# Reshaping a minibinder against a Chloroflexota phosphatase

The target is a Chloroflexota protein containing a tyrosine-specific protein phosphatase domain. Its binding site consists mostly of loops, with exposed hydrophobic side chains bordered by charged ones.

Target sequence: MRSLLFSGLTRLPYGLAGTVYRSPLPFSPLFDPRGRVLPAYERHGVDTVVVLNETEELQRLLGQDLLGHYRQLGYDVIHAPAPDFNVFQPEVLKLALKATLAAAEAGRTIAIHCHAGVGRTGILAACLAKTVFGISGEDAVAWLRQFIPEAVEGDLQYRFVLDFSWEAN

The starting minibinder, 81 residues long: NIVEALIELAKSNSEAASEELMRRLAEQGDRLTELFEGFTDDELNLLALRFERFKYGRDSLSPAEQRVLDEFIEVKARRFQ

Predicted structure:
Amino acid sequence: MRSLLFSGLTRLPYGLAGTVYRSPLPFSPLFDPRGRVLPAYERHGVDTVVVLNETEELQRLLGQDLLGHYRQLGYDVIHAPAPDFNVFQPEVLKLALKATLAAAEAGRTIAIHCHAGVGRTGILAACLAKTVFGISGEDAVAWLRQFIPEAVEGDLQYRFVLDFSWEAN
Amino acid sequence: NIVEALIELAKSNSEAASEELMRRLAEQGDRLTELFEGFTDDELNLLALRFERFKYGRDSLSPAEQRVLDEFIEVKARRFQ
């Protein structure tokens, strides 16, 4: 178990032209009570945010329109909502993976988050690794857990990563 | 001791273990803050992951359970400035 979950941003070394980070949800009472994550986005030059929370989830947790706030601040937003502790609709995830990969190949600086930055974020990050590294789902999750030890929460999410396939084109 | 028992519950990523963890913490009353302050940074981060299950159901939590979340957030905020 590692304390990296509280450092704000965790770099995921895909070896692409752009930089990919994972973080917890900014302003989360549980994971970002001091509001440090968003200033860290600024310091690290994040320009693109991949948001995996459902819109209703963000309103309930934060009491604000975080997606609108991101856009007002000038971030490009890739929104791929999934239910907490669950998996994605396949087409939602495919589009998000294509957009995330394209942004990373274009040299963008990307932050990916859900609530904790562990479960749903782990699915997207592991599925991206499957394609970028040409590896199995098992190896992608093992690779990801070097940086996010609790990544991919439970058998449902794990099985989804193993079974999911997508084409970068 | 109580700290060790709570951490063993927190190691399980199951709804039943998280509910039992919350129940035991709600029983601690005035000792919650001191109890949480005795956890390591890693233990506090693990608890945050387990408490995530209660994020939508806060209004259905008892007052004692709500106090567990409130005290936890306060201790975590002080620890991880």
């Amino acid at each position: 178990m590692r304390s990296l979950l509280f450092s704000g941003l965790t770099r995921l070394p895909y070896g692409l032209a752009g930089t990919v980070y994972r973080s917890p949800l900014p302003f989360s009472p549980l994971f970002d009570p001091r509001g440090r994550v968003l200033p860290a986005y600024e310091r690290h030059g994040v320009d693109t945010v991949v948001v995996l929370n459902e819109t209703e989830e963000l309103q309930r947790l934060l009491g604000q329109d975080l997606l609108g706030h991101y856009r007002q601040l000038g971030y490009d937003v890739i929104h791929a909502p999934a239910p907490d502790f669950n998996v994605f609709q396949p087409e939602v995830l495919k589009l998000a993976l294509k957009a995330t990969l394209a942004a990373a190949e274009a040299g963008r600086t990307i932050a990916i988050h859900c609530h904790a930055g562990v479960g749903r974020t782990g699915i997207l990050a592991a599925c991206l690794a499957k394609t970028v590294f040409g590896i199995s789902g098992e190896d992608a999750v093992a690779w990801l857990r070097q940086f996010i030890p609790e990544a991919v929460e439970g058998d449902l999410q794990y099985r989804f990563v193993l079974d999911f396939s997508w084409e970068a084109n | 001791n109580i700290v060790e028992a709570l951490i063993e519950l927190a190691k399980s990523n199951s709804e039943a273990a998280s509910e039992e963890l919350m129940r035991r913490l709600a029983e601690q009353g005035d000792r919650l803050t001191e109890l949480f302050e005795g956890f390591t940074d890693d233990e506090l981060n693990l608890l945050a992951l387990r408490f995530e299950r209660f994020k939508y159901g806060r209004d259905s939590l008892s007052p004692a359970e709500q106090r567990v979340l409130d005290e936890f957030i306060e201790v975590k905020a002080r620890r991880f400035q």

The binder docks mainly through its fourth and fifth helices. Helix 4 lies against target L30, F31 and F85, while helix 5 follows the target loop from P29 to R34. All structures and binding changes here come from computer prediction, not from experiment.

Each variant is compared with its parent, the best design up to that point.

## E52A and A77K

Replacing E with A at position 52 and A with K at position 77 is predicted to be beneficial. In helix 4, E52 hydrogen-bonds to target H115 but sits near the target's acidic D84 and E153. Alanine keeps the packing against target F31 and F85, plausibly without that repulsion. In helix 5, K77 still touches target P33. Neither replacement is tested alone, and both carry forward.

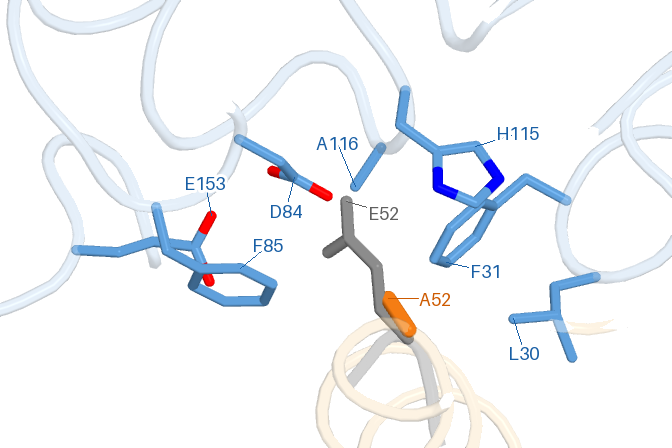
Binder E52A, with the old side chain gray, the new one orange, and target residues including D84, H115 and E153 blue. The close-ups each come from a single predicted structure, whose polar contacts are dashed; the discussion ignores those that don't recur across predictions.

## I73R and F80V

I to R at position 73, with F to V at position 80, is predicted to be deleterious. Arginine still meets target P29, but brings charge to a nonpolar contact. In the binder's tail, valine loses phenylalanine's faint contact with target R34. The parent stays.

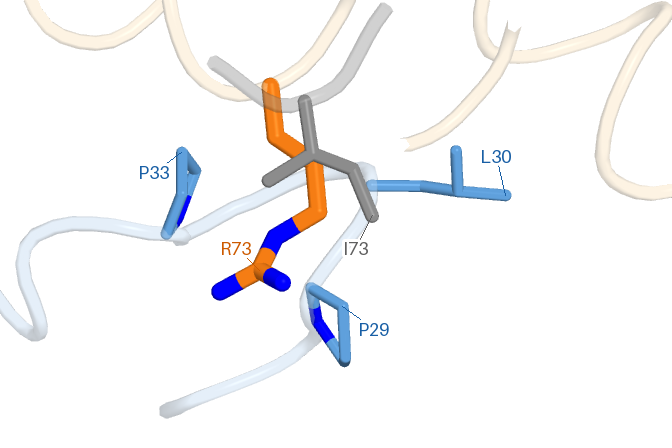
Binder I73R beside target P29, L30 and P33.

## Y56Q and F80Q

The prediction is neutral for Y to Q at position 56 plus F to Q at position 80. Binder position 56 trades contact with target P29 for a hydrogen bond to target D84, and Q80 bonds to target D32 and the R34 backbone. Binder K76 loses its bond to the target L30 backbone, perhaps offsetting these gains. The pair is not adopted.

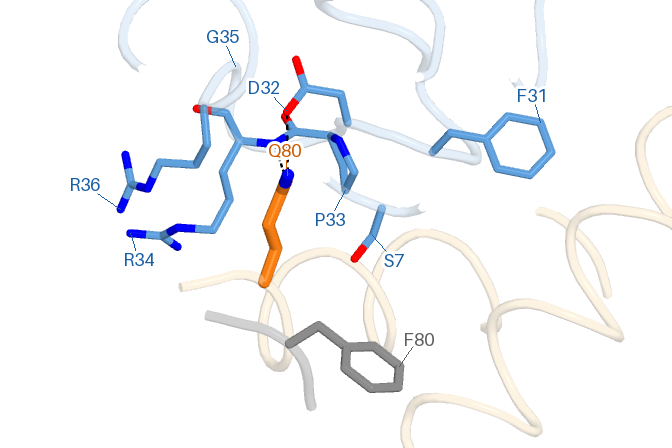
Binder F80Q near target D32, P33, R34 and R36.

## D41E and D42M

This variant, D to E at position 41 and D to M at position 42, is predicted to be deleterious and is dropped. At the start of helix 4, E41 now grazes target F6, and position 42 shifts from brushing target S3 to brushing target E150. Such marginal contacts do not explain the loss.

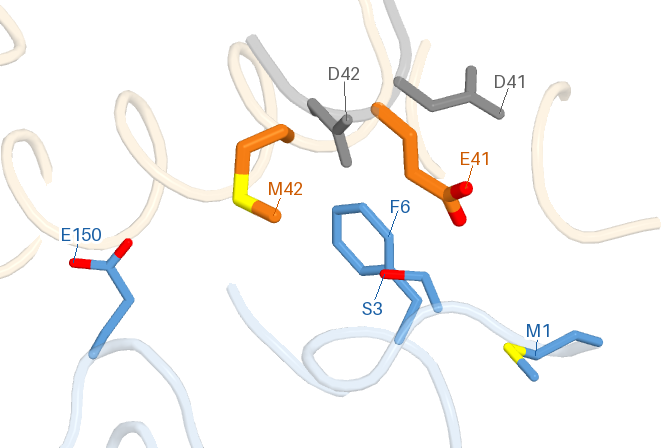
Binder D41E and D42M with target S3, F6 and E150.

## D42N and K55E

Pairing D to N at position 42 with K to E at position 55 is also predicted to be deleterious. Binder N42 only skims target R2. Position 55 leaves the like-charged target R60 for target L30, where a carboxylate may be a poor neighbor. The parent is unchanged.

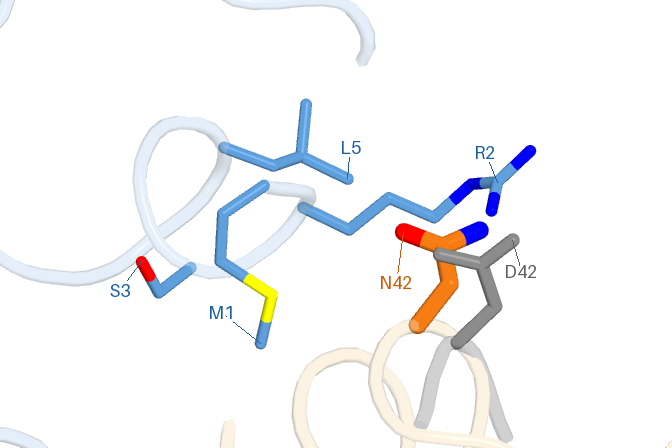
Binder D42N near target R2, S3 and L5.

## N45G and F80Q

N to G at position 45, together with F to Q at position 80, is predicted to be beneficial. Glycine gives up asparagine's packing against target F6, while Q80 rests on target P33 and R34 and hydrogen-bonds to the R34 backbone. Q80 also appeared in a neutral pair, so its value may depend on the accompanying change. Both replacements join the parent.

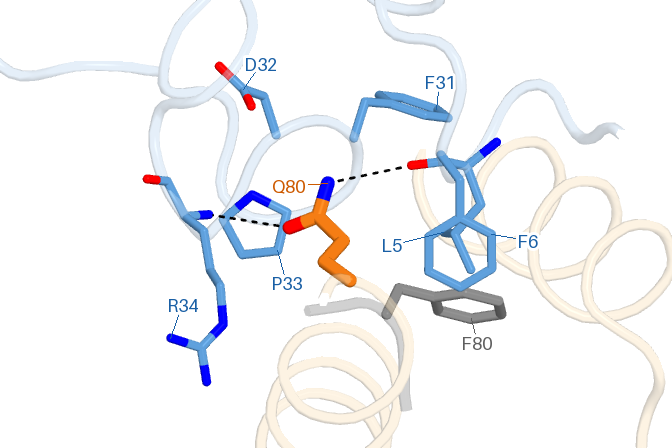
Binder F80Q alongside target F6, P33 and R34.

## E43Q and K55Q

A beneficial effect is predicted for E to Q at position 43 and K to Q at position 55. Binder position 43 has no lasting target contact before or after. Q55 settles against target L30, whereas the parent's lysine has no steady partner, and binder Y56 gains contacts with target E57 and R60. An uncharged side chain may suit this leucine better than the glutamate tried earlier. Both are kept.

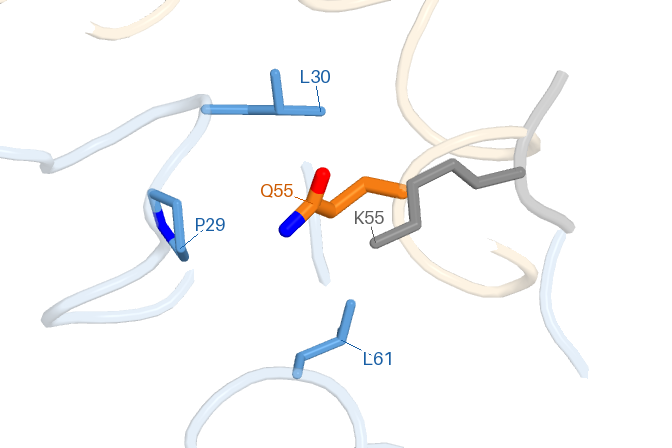
Binder K55Q near target P29, L30 and L61, with the old binder overlaid on the new pose.

## K77Y and Q80R

K to Y at position 77 with Q to R at position 80 is predicted to be strongly deleterious. Both parent residues touch target R34, but the variant cannot be placed reliably and is discarded. Added bulk, or another arginine near target R34 and R36, could be responsible.

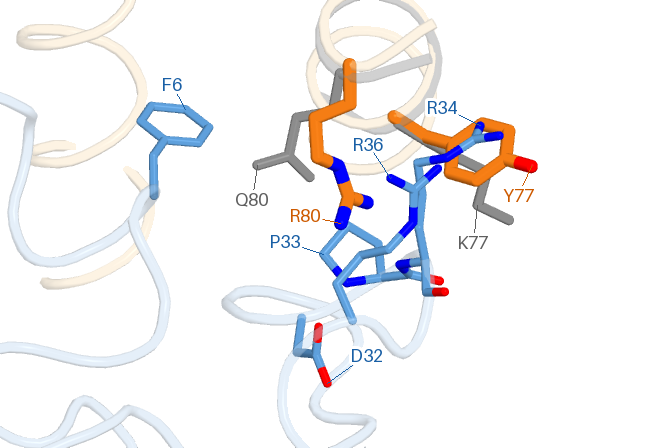
Binder K77Y and Q80R, overlaid on the parent's pose, near target P33, R34 and R36.

## D41N and K76Y

For D to N at position 41 and K to Y at position 76, the prediction is strongly deleterious. Binder N41 gains packing against target F6. Y76 lies on target L30 and P33 but lacks lysine's hydrogen bond to the L30 backbone. The ring may be too bulky here, though the contacts alone hardly explain so large a drop. The parent stands.

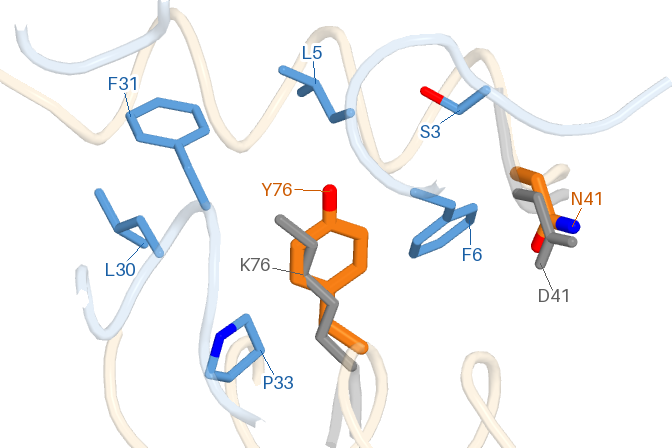
Binder D41N and K76Y with target F6, L30 and P33.

## D41S and G45E

Combining D to S at position 41 with G to E at position 45 is predicted to be strongly deleterious. No dependable docking emerges, and neither is kept. The parent's G45 sits just within reach of target S3, L5 and F6, so a long, charged side chain may not fit.

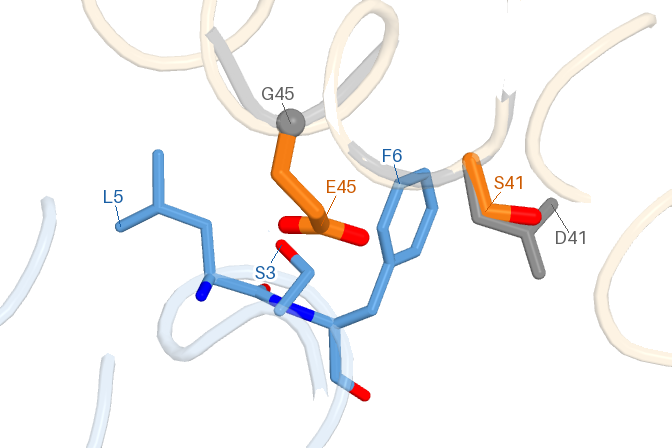
Binder D41S and G45E, overlaid on the parent's pose, beside target S3, L5 and F6.

## A52Q and R53F

A to Q at position 52 plus R to F at position 53 is predicted to be strongly deleterious. In the parent, A52 rests against target F31 and R53 against target F85. The discarded variant has no trustworthy placement, so crowding between helix 4 and these rings is only a possible cause.

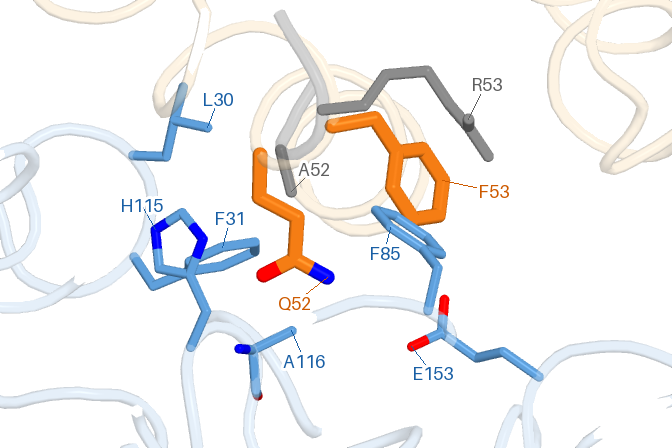
Binder A52Q and R53F, overlaid on the parent's pose, near target F31, F85 and H115.

## D42T and R53L

The variant with D to T at position 42 and R to L at position 53 is likewise predicted to be strongly deleterious. Its docking is uncertain, and it is set aside. The parent's D42 only brushes target S3, making R53 the likelier loss: arginine can stack its charged group on a ring like target F85, which leucine cannot do.

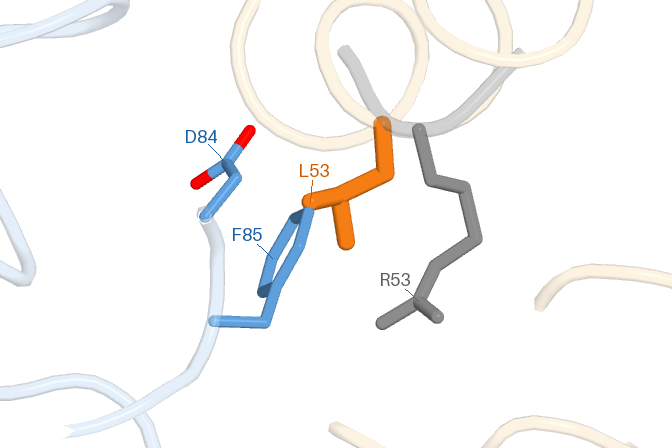
Binder R53L, overlaid on the parent's pose, near target D84 and F85.

## R53A and D59N

R to A at position 53, with D to N at position 59, is predicted to be strongly deleterious. Again no reliable complex emerges, and the parent remains. Binder D59 has no steady target contact. Three different replacements of binder R53 now share this outcome, suggesting that its contact with target F85 matters, although each came with a second change.

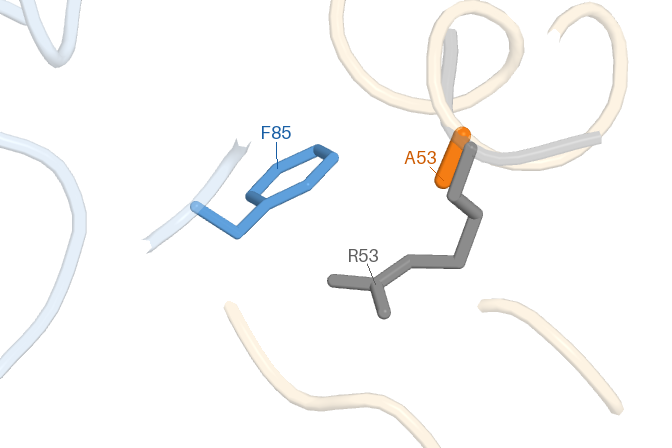
Binder R53A, overlaid on the parent's pose, beside target F85.

## Y56Q and K76A

Y to Q at position 56 and K to A at position 76 are together predicted to be beneficial. Binder Y56 packs against target E57, R60 and L61. Glutamine, whose amide both donates and accepts hydrogen bonds, adds bonds to target E57, R60 and D84. Binder A76 touches target L5 and gives up lysine's bond to the target L30 backbone, so that bond appears dispensable here. Both carry forward, though Q56's earlier neutral pairing cautions against crediting it alone.

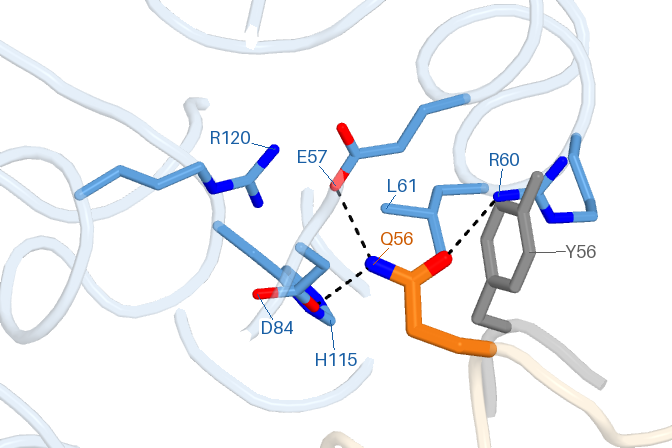
Binder Y56Q among target E57, R60, L61 and D84.

## K77L and R78E

A deleterious effect is predicted for K to L at position 77 with R to E at position 78. Leucine preserves the contacts with target P33 and R34, and binder position 78 stays peripheral. The cost may be indirect, since binder Q80 loses its hydrogen bond to target D32 and its packing against D32 and R36. Neither is retained.

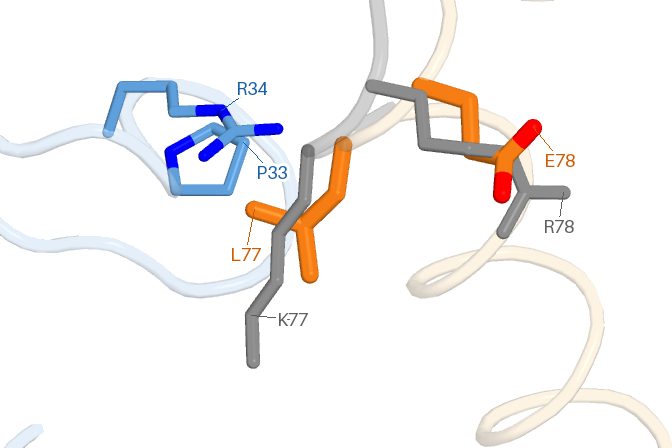
Binder K77L and R78E beside target P33 and R34.

## L44V and F72V

L to V at position 44 plus F to V at position 72 is predicted to be deleterious. Binder position 44 grazes target L5 either way. V72 hardly reaches target L30, which phenylalanine covers, so lost hydrophobic packing is a reasonable explanation. Binder Q56 also loses some contacts. The parent is kept.

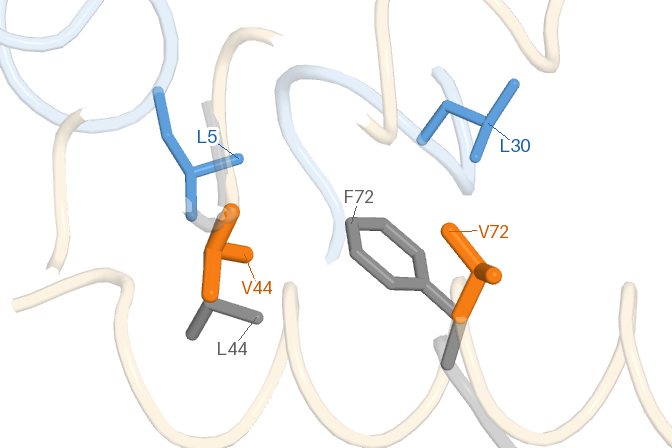
Binder L44V and F72V with target L5 and L30.

## L49K and Q55N

Changing L to K at position 49 and Q to N at position 55 is predicted to be strongly deleterious. Lysine forms salt bridges with target E150 and E153 but loses leucine's contact with target V118. The shorter N55 only skims target L30, and binder Q56 loses side-chain hydrogen bonds to target E57 and R60. The salt bridges apparently cannot repay these losses, and the variant is dropped.

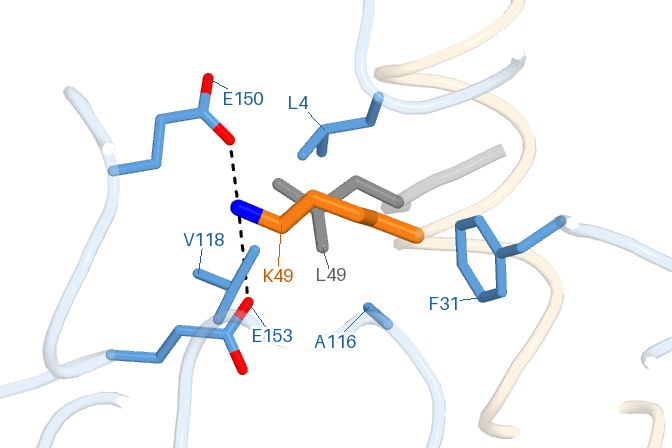
Binder L49K among target L4, F31, V118, E150 and E153.

## The resulting design

The best design is the variant that added Q56 and A76, and it also carries Q43, G45, A52, Q55, K77 and Q80. It is predicted to bind far better than the start, with a confidently modelled interface.

Final sequence: NIVEALIELAKSNSEAASEELMRRLAEQGDRLTELFEGFTDDQLGLLALRFARFQQGRDSLSPAEQRVLDEFIEVAKRRQQ

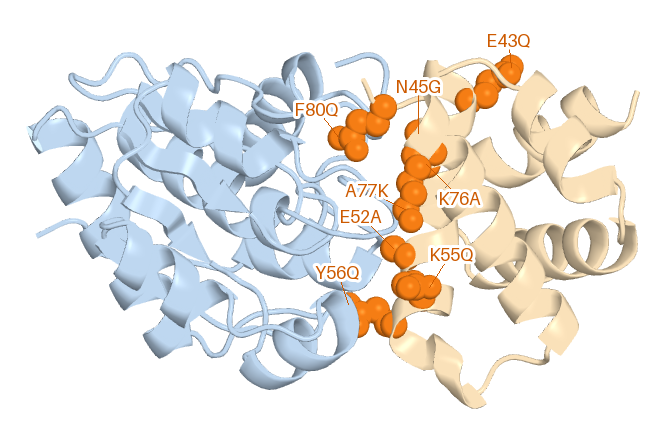
The final complex, with the target pale blue, the binder pale orange and side chains that differ from the start as orange spheres.

## What this target wants

The predictions favor a largely nonpolar center: small binder A48 and A52 against target F31, aromatic F51 and F72 with uncharged Q55 against target L30, and L49 against target L4 and V118. They also favor keeping binder R53 on target F85, while the untested binder R50 forms a salt bridge with target E150.

At the charged edges, glutamine fits the models well, with binder Q56 bonding to target E57, R60 and D84, and binder Q80 to target D32 and R34. Small residues at binder positions 45 and 76, and lysine at 77, accompany predicted gains.

Because every replacement came in a pair, the cautions are inferences. The predictions argue against replacing binder R53, shrinking position 72, adding bulk at 45, 52 or 76, and placing charge at 49, 52, 55 or 73, even where a salt bridge is on offer.